# Interface replacements in a minibinder against a Pseudomonas CSD protein

The target is a cold-shock domain (CSD)-containing protein from Pseudomonas, possibly represented here by a single domain. Its site consists mostly of loops bearing tyrosines and charged residues, with adjoining strands.

Target sequence: MSATTGKTGKVVEYDEEEHYGYIDYKHNGKRVYLPHEQAKGLGLEDDTEVTFDITMVDSVPHATNVKRK

Starting minibinder, 90 residues: SSKALEEIKRVIKEQLEEMLEAMEEKEEPLKPRTVRLKDENGKEVRVRVMPMGEKQEDGYALILIDSKDNEVFILIENEEQARKLIELLQ

Predicted starting complex, target first:
């Protein structure tokens, strides 16, 4: 398992109207951002378990390749 | 129009002022929030604020989102950075 791929975590503070939130996973001390493009269409809500990779955008860790577990 | 741009700037400034107040006075960061606006062409713009952790020292992301979901991220790590951006928006 690499430092930025194949991670597992739970969706938290998810906004069901805007389809963004966090994954309960820290990368370099910051919570991983779950962007709309990754979250839409997956039927996510708080506590949904997902697998994901981490991509840094402007020093913010982003969840990419997000799938329901 | 210039009115749409000024409204966007006003909203950004408000979010930064709330961040600064929270950084100075509160233990818990602000909750994530999104403000929806329109640009000069009537297209949707969103201004989003997200804390980057459980503590104020973890900073915030200020996120500007256009109508095609393109995002620009501005990381606000501390009070000084928040103040500088507020000044630039005067």
């Amino acid at each position: 398992m690499s430092a930025t791929t194949g991670k597992t975590g739970k969706v938290v503070e998810y906004d069901e109207e805007e389809h963004y939130g966090y994954i309960d996973y820290k990368h370099n001390g910051k919570r991983v951002y779950l962007p709309h493009e990754q979250a839409k269409g997956l039927g996510l809500e708080d506590d949904t378990e997902v697998t994901f990779d981490i991509t840094m955008v402007d020093s913010v860790p982003h969840a990419t390749n997000v799938k329901r577990k | 129009s210039s009115k749409a741009l000024e409204e966007i700037k006003r909203v950004i400034k408000e979010q930064l002022e709330e961040m600064l107040e929270a950084m100075e006075e509160k233990e818990e960061p602000l909750k994530p929030r999104t403000v929806r606006l329109k640009d000069e062409n009537g297209k949707e713009v969103r201004v989003r604020v997200m804390p980057m952790g459980e503590k104020q020292e973890d900073g915030y992301a200020l996120i500007l989102i256009d109508s095609k979901d393109n995002e620009v991220f501005i990381l606000i790590e501390n009070e000084e950075q928040a103040r500088k951006l507020i000044e630039l928006l005067q």

All structures and binding changes are computed predictions, not laboratory measurements.

The starting binder engages the site mainly through four strands. Its Arg48, Met50, Ile63 and Phe73 cover a patch formed by target Tyr20, Tyr22 and Tyr33, while its Arg36 and Arg48 pair with target Glu18. Each candidate is built on and compared with the baseline, the best design so far.

## 1. Glu27Gly/Ile74Lys

Glu27Gly/Ile74Lys is predicted to be beneficial and becomes the baseline. Neither binder position, 27 in a loop or 74 in strand 4, contacts the target consistently before or after, and binder Phe73 loses its packing against target Val60. The contacts do not explain the gain.

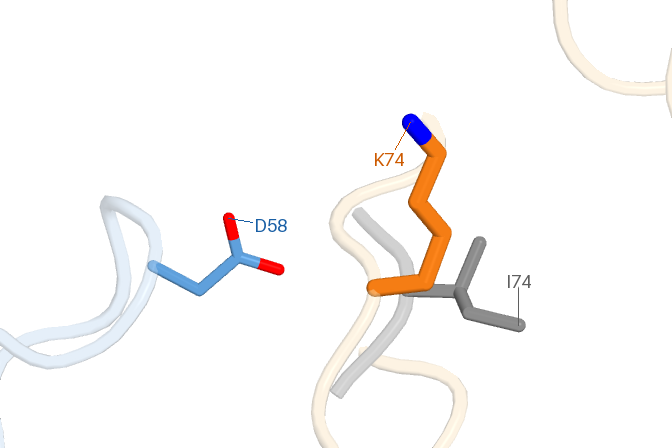
Ile74Lys with target Asp58, showing the old side chain in gray, the new one in orange and the target in blue. Here and below, any dashes link polar atoms that lie close in one sampled model; the text goes by what most predictions agree on, which may be fewer bonds.

## 2. Arg48Gln/Glu71Asn

Arg48Gln/Glu71Asn underperforms severely in silico. In the baseline, Arg48 on strand 2 forms a salt bridge with target Glu18, lies against Tyr20 and hydrogen-bonds to Tyr33. Binder Glu71, on strand 4, also bonds to Tyr33. The candidate cannot be placed reliably, perhaps because the shorter, uncharged amides fail to reach these partners.

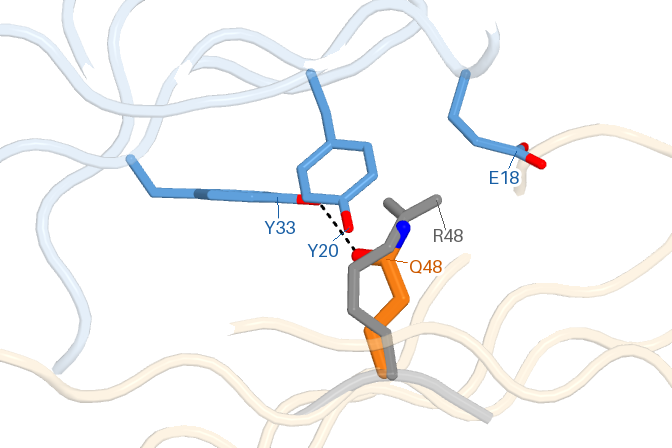
Arg48Gln with target Glu18, Tyr20 and Tyr33.

## 3. Thr34Trp/Pro51Trp

Thr34Trp/Pro51Trp is predicted to be neutral and is not kept. On binder strand 1, position 34 trades a hydrogen bond to target Tyr20 for bonding and packing with Glu18. Binder position 51 loses its backbone hydrogen bond to target Tyr22. Among other shifts, the salt bridge from binder Arg48 to target Glu18 disappears, while one forms from binder Lys74 to target Asp58. Gains and losses may cancel.

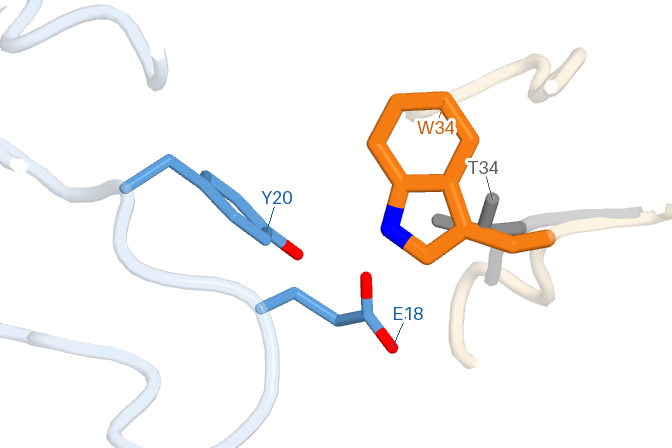
Thr34Trp with target Glu18 and Tyr20, the old binder superimposed on the new pose.

## 4. Met52Ala/Phe73Tyr

The predicted effect of Met52Ala/Phe73Tyr is strongly negative, and no dependable complex emerges. Binder Met52, in a loop, rests against target Lys30 and Val60 and bonds backbone to backbone with Arg31. Binder Phe73, on strand 4, sits among target Tyr33, Val57, Asp58 and His62. Alanine probably sacrifices packing, while tyrosine's hydroxyl may crowd its neighbors.

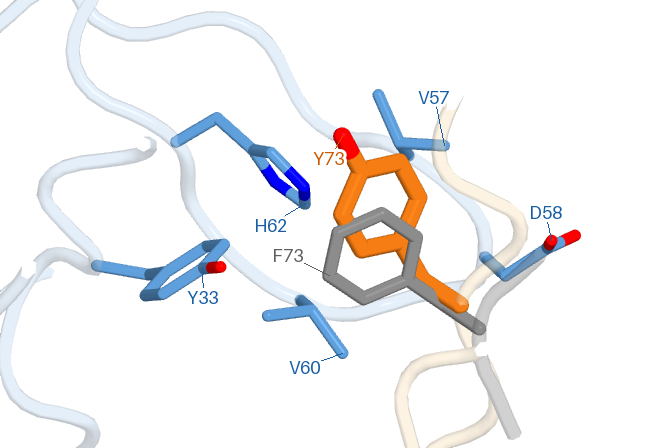
Phe73Tyr with target Tyr33, Val57, Asp58, Val60 and His62.

## 5. Asp58Lys/Glu71Arg

Asp58Lys/Glu71Arg is predicted to be deleterious, leaving the binding mode uncertain. Both replacements reverse a charge. The binder's loop residue Asp58 grazes target Gly29 and Lys30, so lysine there could be repelled. Arginine at binder position 71 may not preserve the hydrogen bond to target Tyr33.

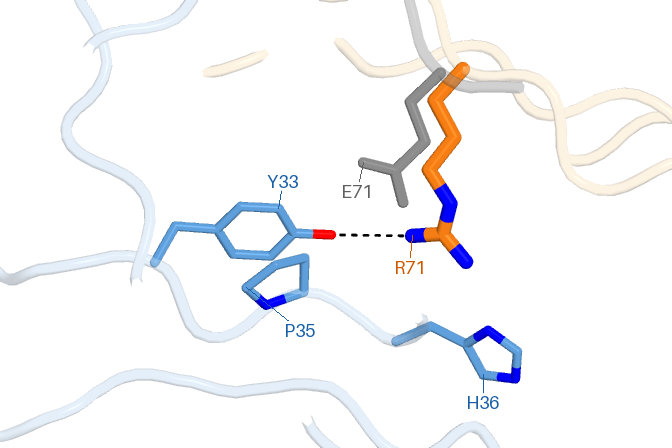
Glu71Arg with target Tyr33, Pro35 and His36.

## 6. Gly53Met/Ala61Ser

Gly53Met/Ala61Ser underperforms by a wide margin in silico. Binder Gly53, in a loop, only brushes target Arg31, as binder Ala61 on strand 3 does target Val60. With the new arrangement unresolved, possible causes include lost loop flexibility and a polar hydroxyl beside the valine.

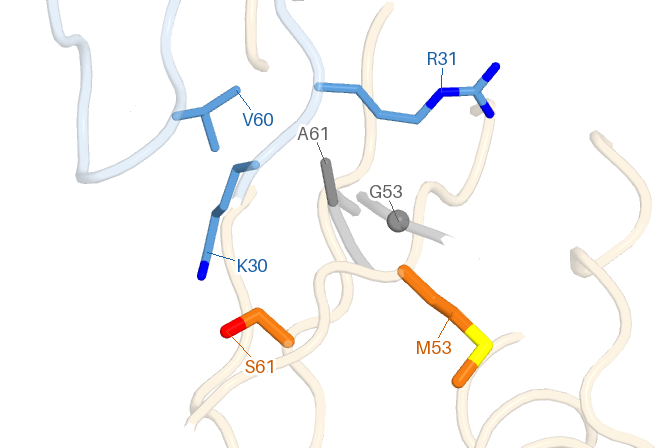
Gly53Met/Ala61Ser superimposed on the baseline pose, with target Lys30, Arg31 and Val60.

## 7. Arg46Val/Ile63Thr

For Arg46Val/Ile63Thr, the predicted effect is negative and the complex is poorly defined. Binder Arg46, on strand 2, has only marginal contact with target Glu18, whereas binder Ile63, on strand 3, lies against target Tyr33. Smaller, more polar threonine probably covers that ring less well, although either replacement could be responsible.

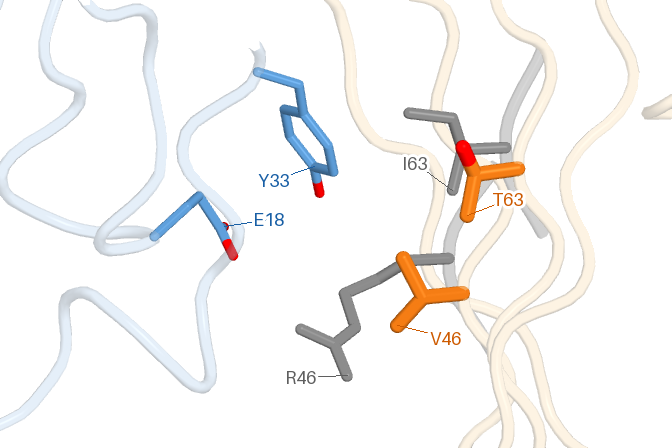
Arg46Val/Ile63Thr with target Glu18 and Tyr33.

## 8. Ala61Arg/Leu75Tyr

Ala61Arg/Leu75Tyr is predicted to be highly deleterious. Binder Leu75, on strand 4, contacts target Lys30 and Val60, and binder Ala61 borders the same valine. The candidate finds no reliable orientation. Larger side chains may overfill this region, and arginine adds positive charge near the target's Lys30 and Arg31.

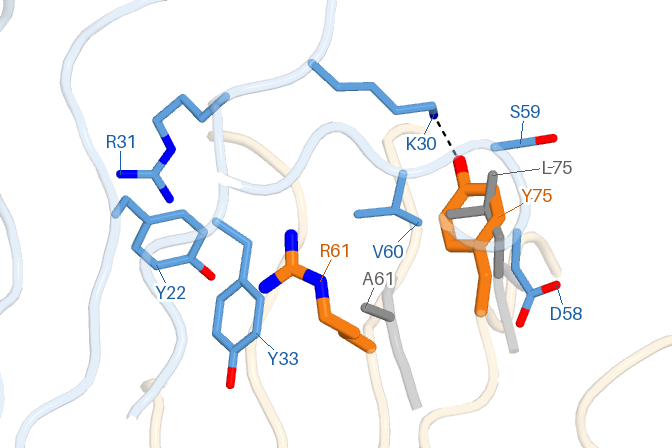
Ala61Arg/Leu75Tyr with target residues including Lys30, Arg31 and Val60.

## 9. Met52Glu/Glu71Asp

A large negative effect is predicted for Met52Glu/Glu71Asp, with no trustworthy geometry. Glutamate puts a charge where binder Met52 covers target Lys30 and hydrophobic Val60. Aspartate retains the charge of binder Glu71 but may be too short to bond with target Tyr33.

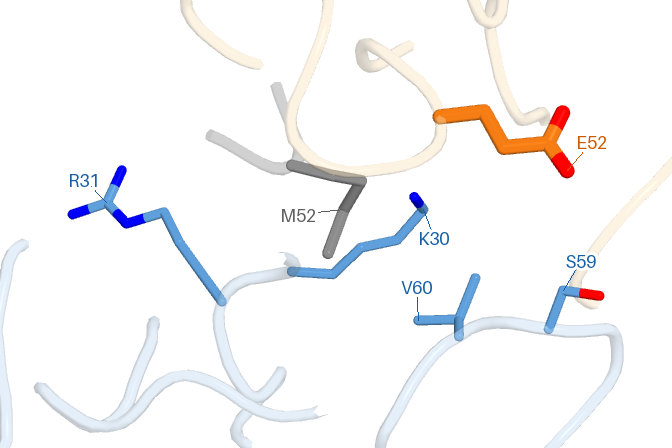
Met52Glu superimposed on the baseline pose, with target Lys30, Arg31, Ser59 and Val60.

## 10. Arg48Val/Ala61Tyr

In silico, Arg48Val/Ala61Tyr greatly underperforms, and its placement is uncertain. Valine lacks the reach and polar group with which binder Arg48 engages target Glu18, Tyr20 and Tyr33. Tyrosine at binder position 61 may also be too bulky beside target Val60.

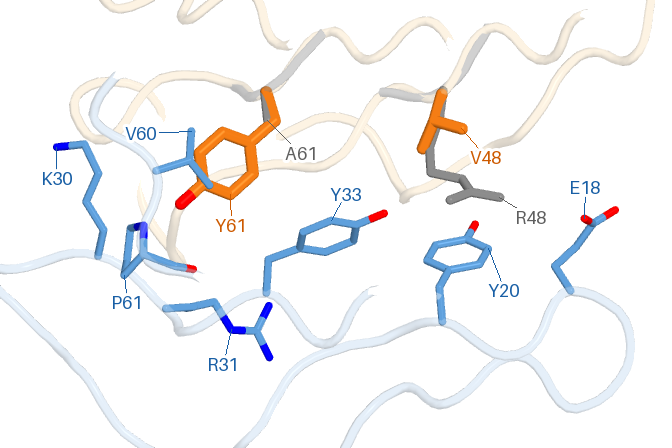
Arg48Val/Ala61Tyr superimposed on the baseline pose, with target residues including Glu18, Tyr20, Tyr33 and Val60.

## 11. Arg48Leu/Asp69Glu

Arg48Leu/Asp69Glu has a negative predicted effect and yields no well-defined complex. Leucine could still cover target Tyr20 but cannot reproduce arginine's polar bonds. Binder Asp69, on strand 4, lies near target Glu37, and glutamate would presumably leave that repulsion unrelieved.

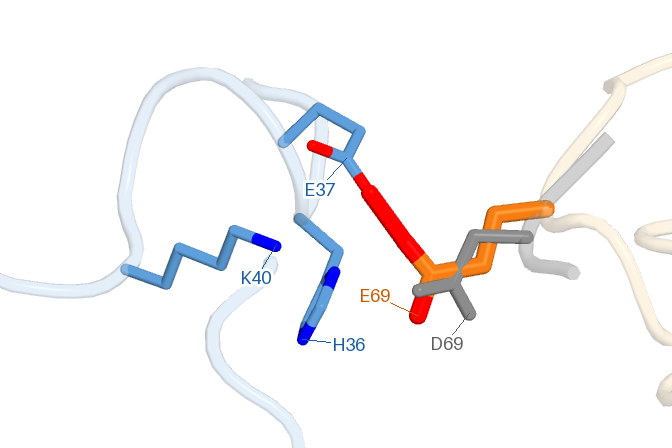
Asp69Glu with target His36, Glu37 and Lys40.

## 12. Arg48Met/Met52Gln

Arg48Met/Met52Gln underperforms in silico, and its contacts cannot be assigned reliably. Methionine keeps much of the length of binder Arg48 but lacks its charge for target Glu18. Glutamine at binder position 52 roughly preserves size but may be too polar for target Val60.

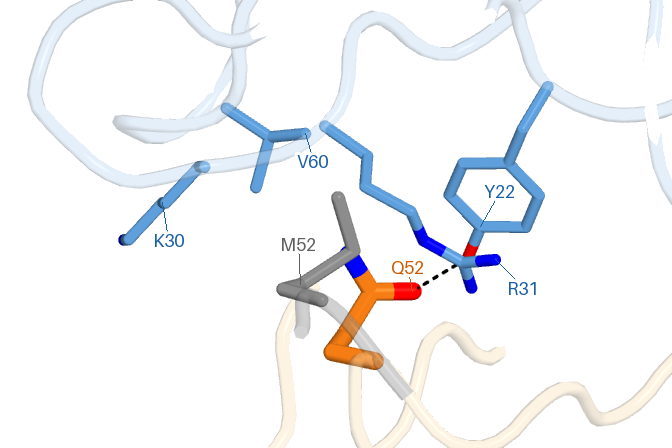
Met52Gln with target Tyr22, Lys30, Arg31 and Val60.

## 13. Arg46Asn/Glu71Gln

The predicted effect of Arg46Asn/Glu71Gln is neutral, so the baseline stands. Binder Asn46 has no persistent contact, and binder Gln71 merely skims target Tyr33 and Glu37, without the former hydrogen bond. Binder Asp69 gains a hydrogen bond to target His36, possibly compensating. As in candidate 3, binder Arg48 loses its salt bridge to target Glu18 at no net cost, suggesting that its tyrosine contacts matter more.

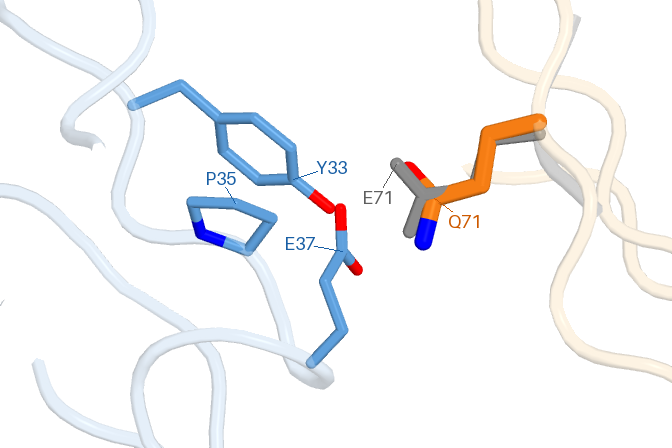
Glu71Gln with target Tyr33, Pro35 and Glu37.

## 14. Met50Gln/Phe73Tyr

Met50Gln/Phe73Tyr is predicted to be strongly deleterious, with no clear binding mode. Binder Met50, on strand 2, spans target Tyr20, Gly21, Tyr22 and Tyr33, a largely aromatic surface likely to suit methionine better than an amide. Phe73Tyr also accompanies the large loss in candidate 4, so glutamine alone cannot be blamed.

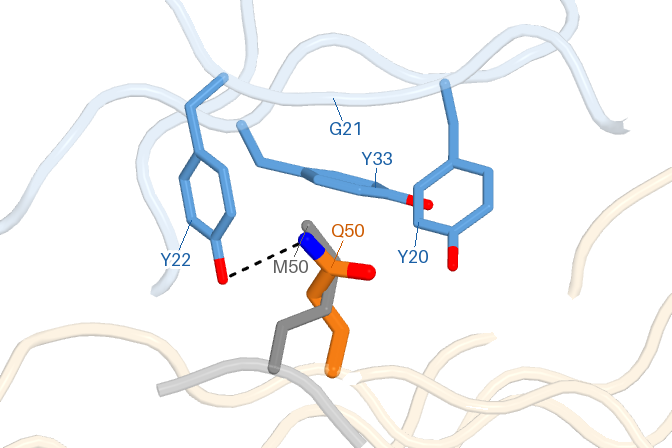
Met50Gln with target Tyr20, Gly21, Tyr22 and Tyr33.

## 15. Pro51His/Phe73Thr

Pro51His/Phe73Thr outperforms by a wide margin in silico and becomes the baseline. Binder His51, on strand 2, keeps the backbone hydrogen bond to target Tyr22. Binder Thr73 gives up target Tyr33 and Asp58, packs against Val57, Val60 and His62, and adds a hydrogen bond to His62. Binder Arg48 and Ala61 gain packing against target Tyr33 and Val60, respectively. Threonine's small size may let the surfaces settle closer, but its contribution cannot be separated from histidine's.

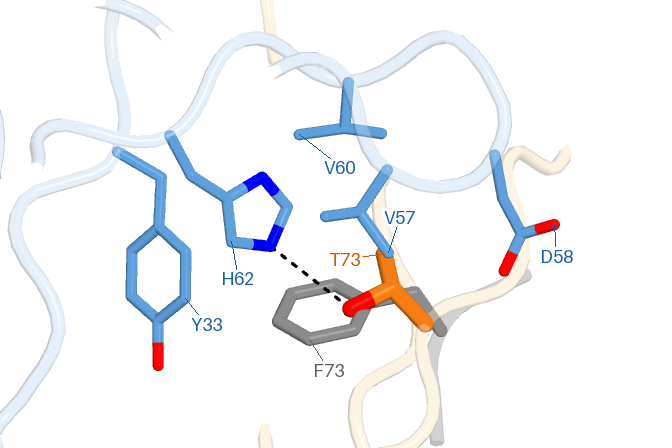
Phe73Thr with target Tyr33, Val57, Asp58, Val60 and His62.

## 16. Glu71Leu/Leu75Gln

Glu71Leu/Leu75Gln has a strongly negative predicted effect. Binder position 71 exchanges its hydrogen bond and packing with target Tyr33 for contact with Pro35. Binder Gln75 keeps target Val60 and adds a backbone hydrogen bond to target Asp58, but loses Lys30 and Ser59. New contacts from binder Arg46 and Asp69 to target His36 apparently do not compensate.

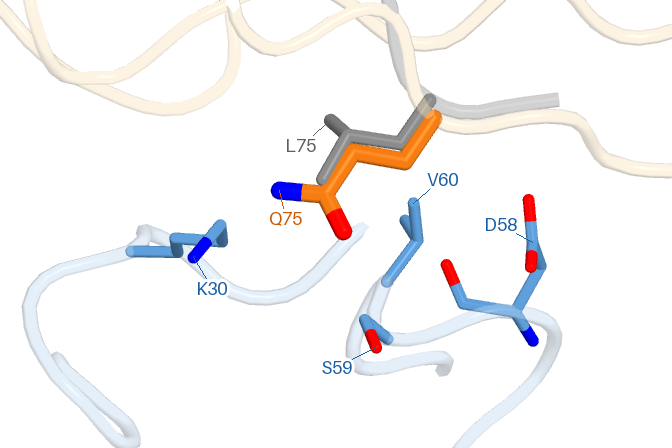
Leu75Gln with target Lys30, Asp58, Ser59 and Val60.

## 17. Pro32Asp/Ile65Met

Pro32Asp/Ile65Met is predicted to be severely deleterious. In its loop, binder Asp32 retains packing with target Tyr22 and adds a hydrogen bond to it, but loses Tyr20 and approaches the like-charged Glu13. Binder position 65, on strand 3, has no lasting contact in either form. Binder Arg46 gains a salt bridge to target Glu18, while binder Arg48 stops packing against target Tyr33. Repulsion and reduced tyrosine coverage may outweigh the new bonds.

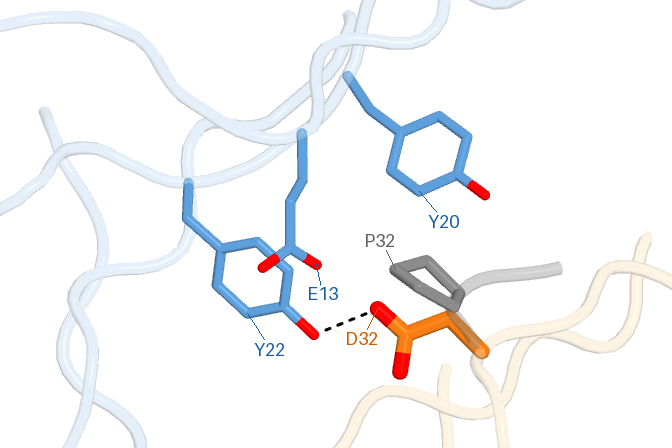
Pro32Asp with target Glu13, Tyr20 and Tyr22.

## 18. Pro29Leu/Ile65Val

The predicted effect of Pro29Leu/Ile65Val is positive, and both replacements enter the baseline. Neither the binder's loop position 29 nor its strand position 65 holds a stable target contact before or after. A backbone hydrogen bond appears between binder Asp58 and target Lys30, suggesting an indirect adjustment, though the cause remains unclear.

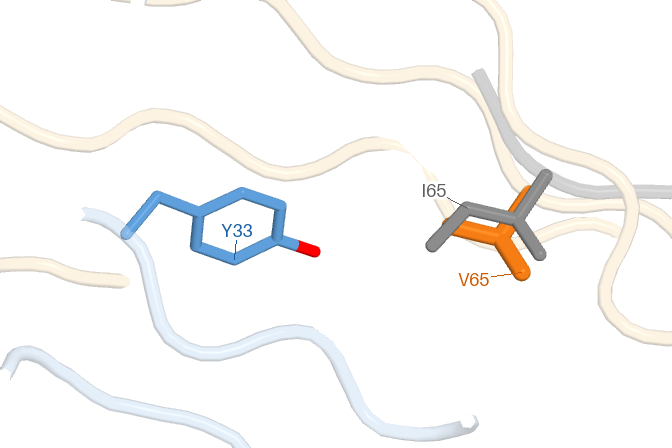
Ile65Val with target Tyr33.

## 19. Met52Trp/Leu75Phe

Met52Trp/Leu75Phe underperforms sharply in silico and cannot be positioned with confidence. In the baseline, Met52 lies against target Lys30, Arg31 and Val60, and binder Leu75 meets the same valine. Rigid aromatic rings may crowd this area and disturb the backbone pairing with target Arg31.

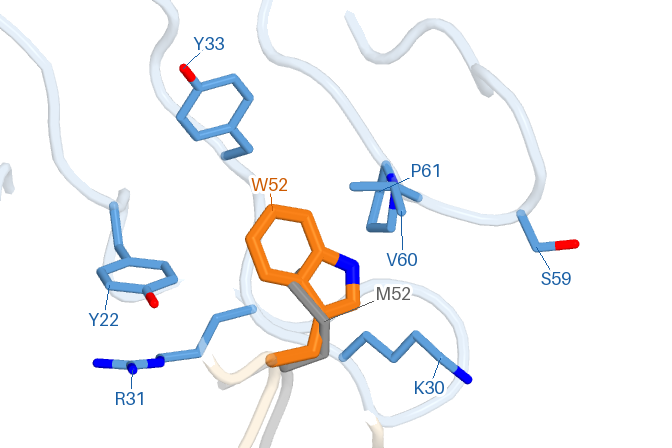
Met52Trp with target residues including Lys30, Arg31 and Val60.

## Final design and target preferences

The best design is candidate 18, which carries Glu27Gly/Pro29Leu/Pro51His/Ile65Val/Phe73Thr/Ile74Lys. It greatly outperforms the starting binder in silico and has a confidently predicted interface.

Final sequence: SSKALEEIKRVIKEQLEEMLEAMEEKGELLKPRTVRLKDENGKEVRVRVMHMGEKQEDGYALILVDSKDNEVTKLIENEEQARKLIELLQ

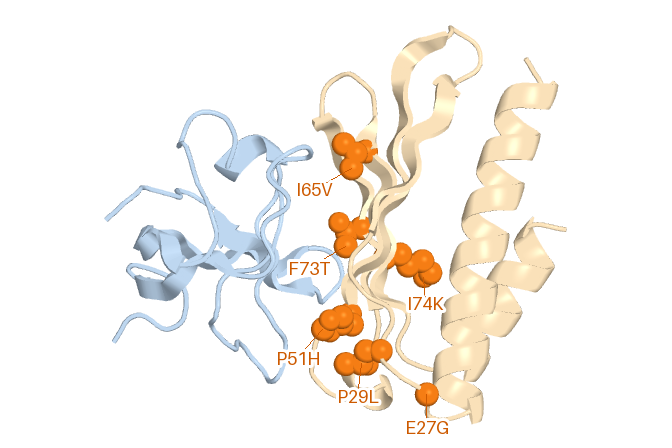
The final complex, with the target in pale blue, the binder in pale orange and side chains that differ from the start as orange spheres.

Because all replacements come in pairs, preferences at single positions are inferences. The predictions favor covering target Tyr20, Tyr22 and Tyr33 with nonpolar binder residues, namely Pro32, Met50 and Ile63. Long polar side chains, Arg48 and Glu71, supply hydrogen bonds to target Tyr33, with glutamine apparently tolerated at 71.

Around target Val60, they favor a close fit from flexible Met52, small Ala61 and aliphatic Leu75. The largest predicted gain combines binder Thr73, bonded to target His62, with binder His51, which contacts target Arg31 in the final model. Salt bridges complete that interface, joining binder Arg36 and Arg48 to target Glu18, binder Glu54 to target Lys26, and binder Asp69 to target Lys40.

On the binder, the predictions argue against added bulk at 52, 53, 61 and 75, tyrosine at 73, an acid at 32, and removing arginine from 48. They also disfavor polar replacements at 50, 52, 61, 63 and 75, where nonpolar side chains cover the target's tyrosines and Val60.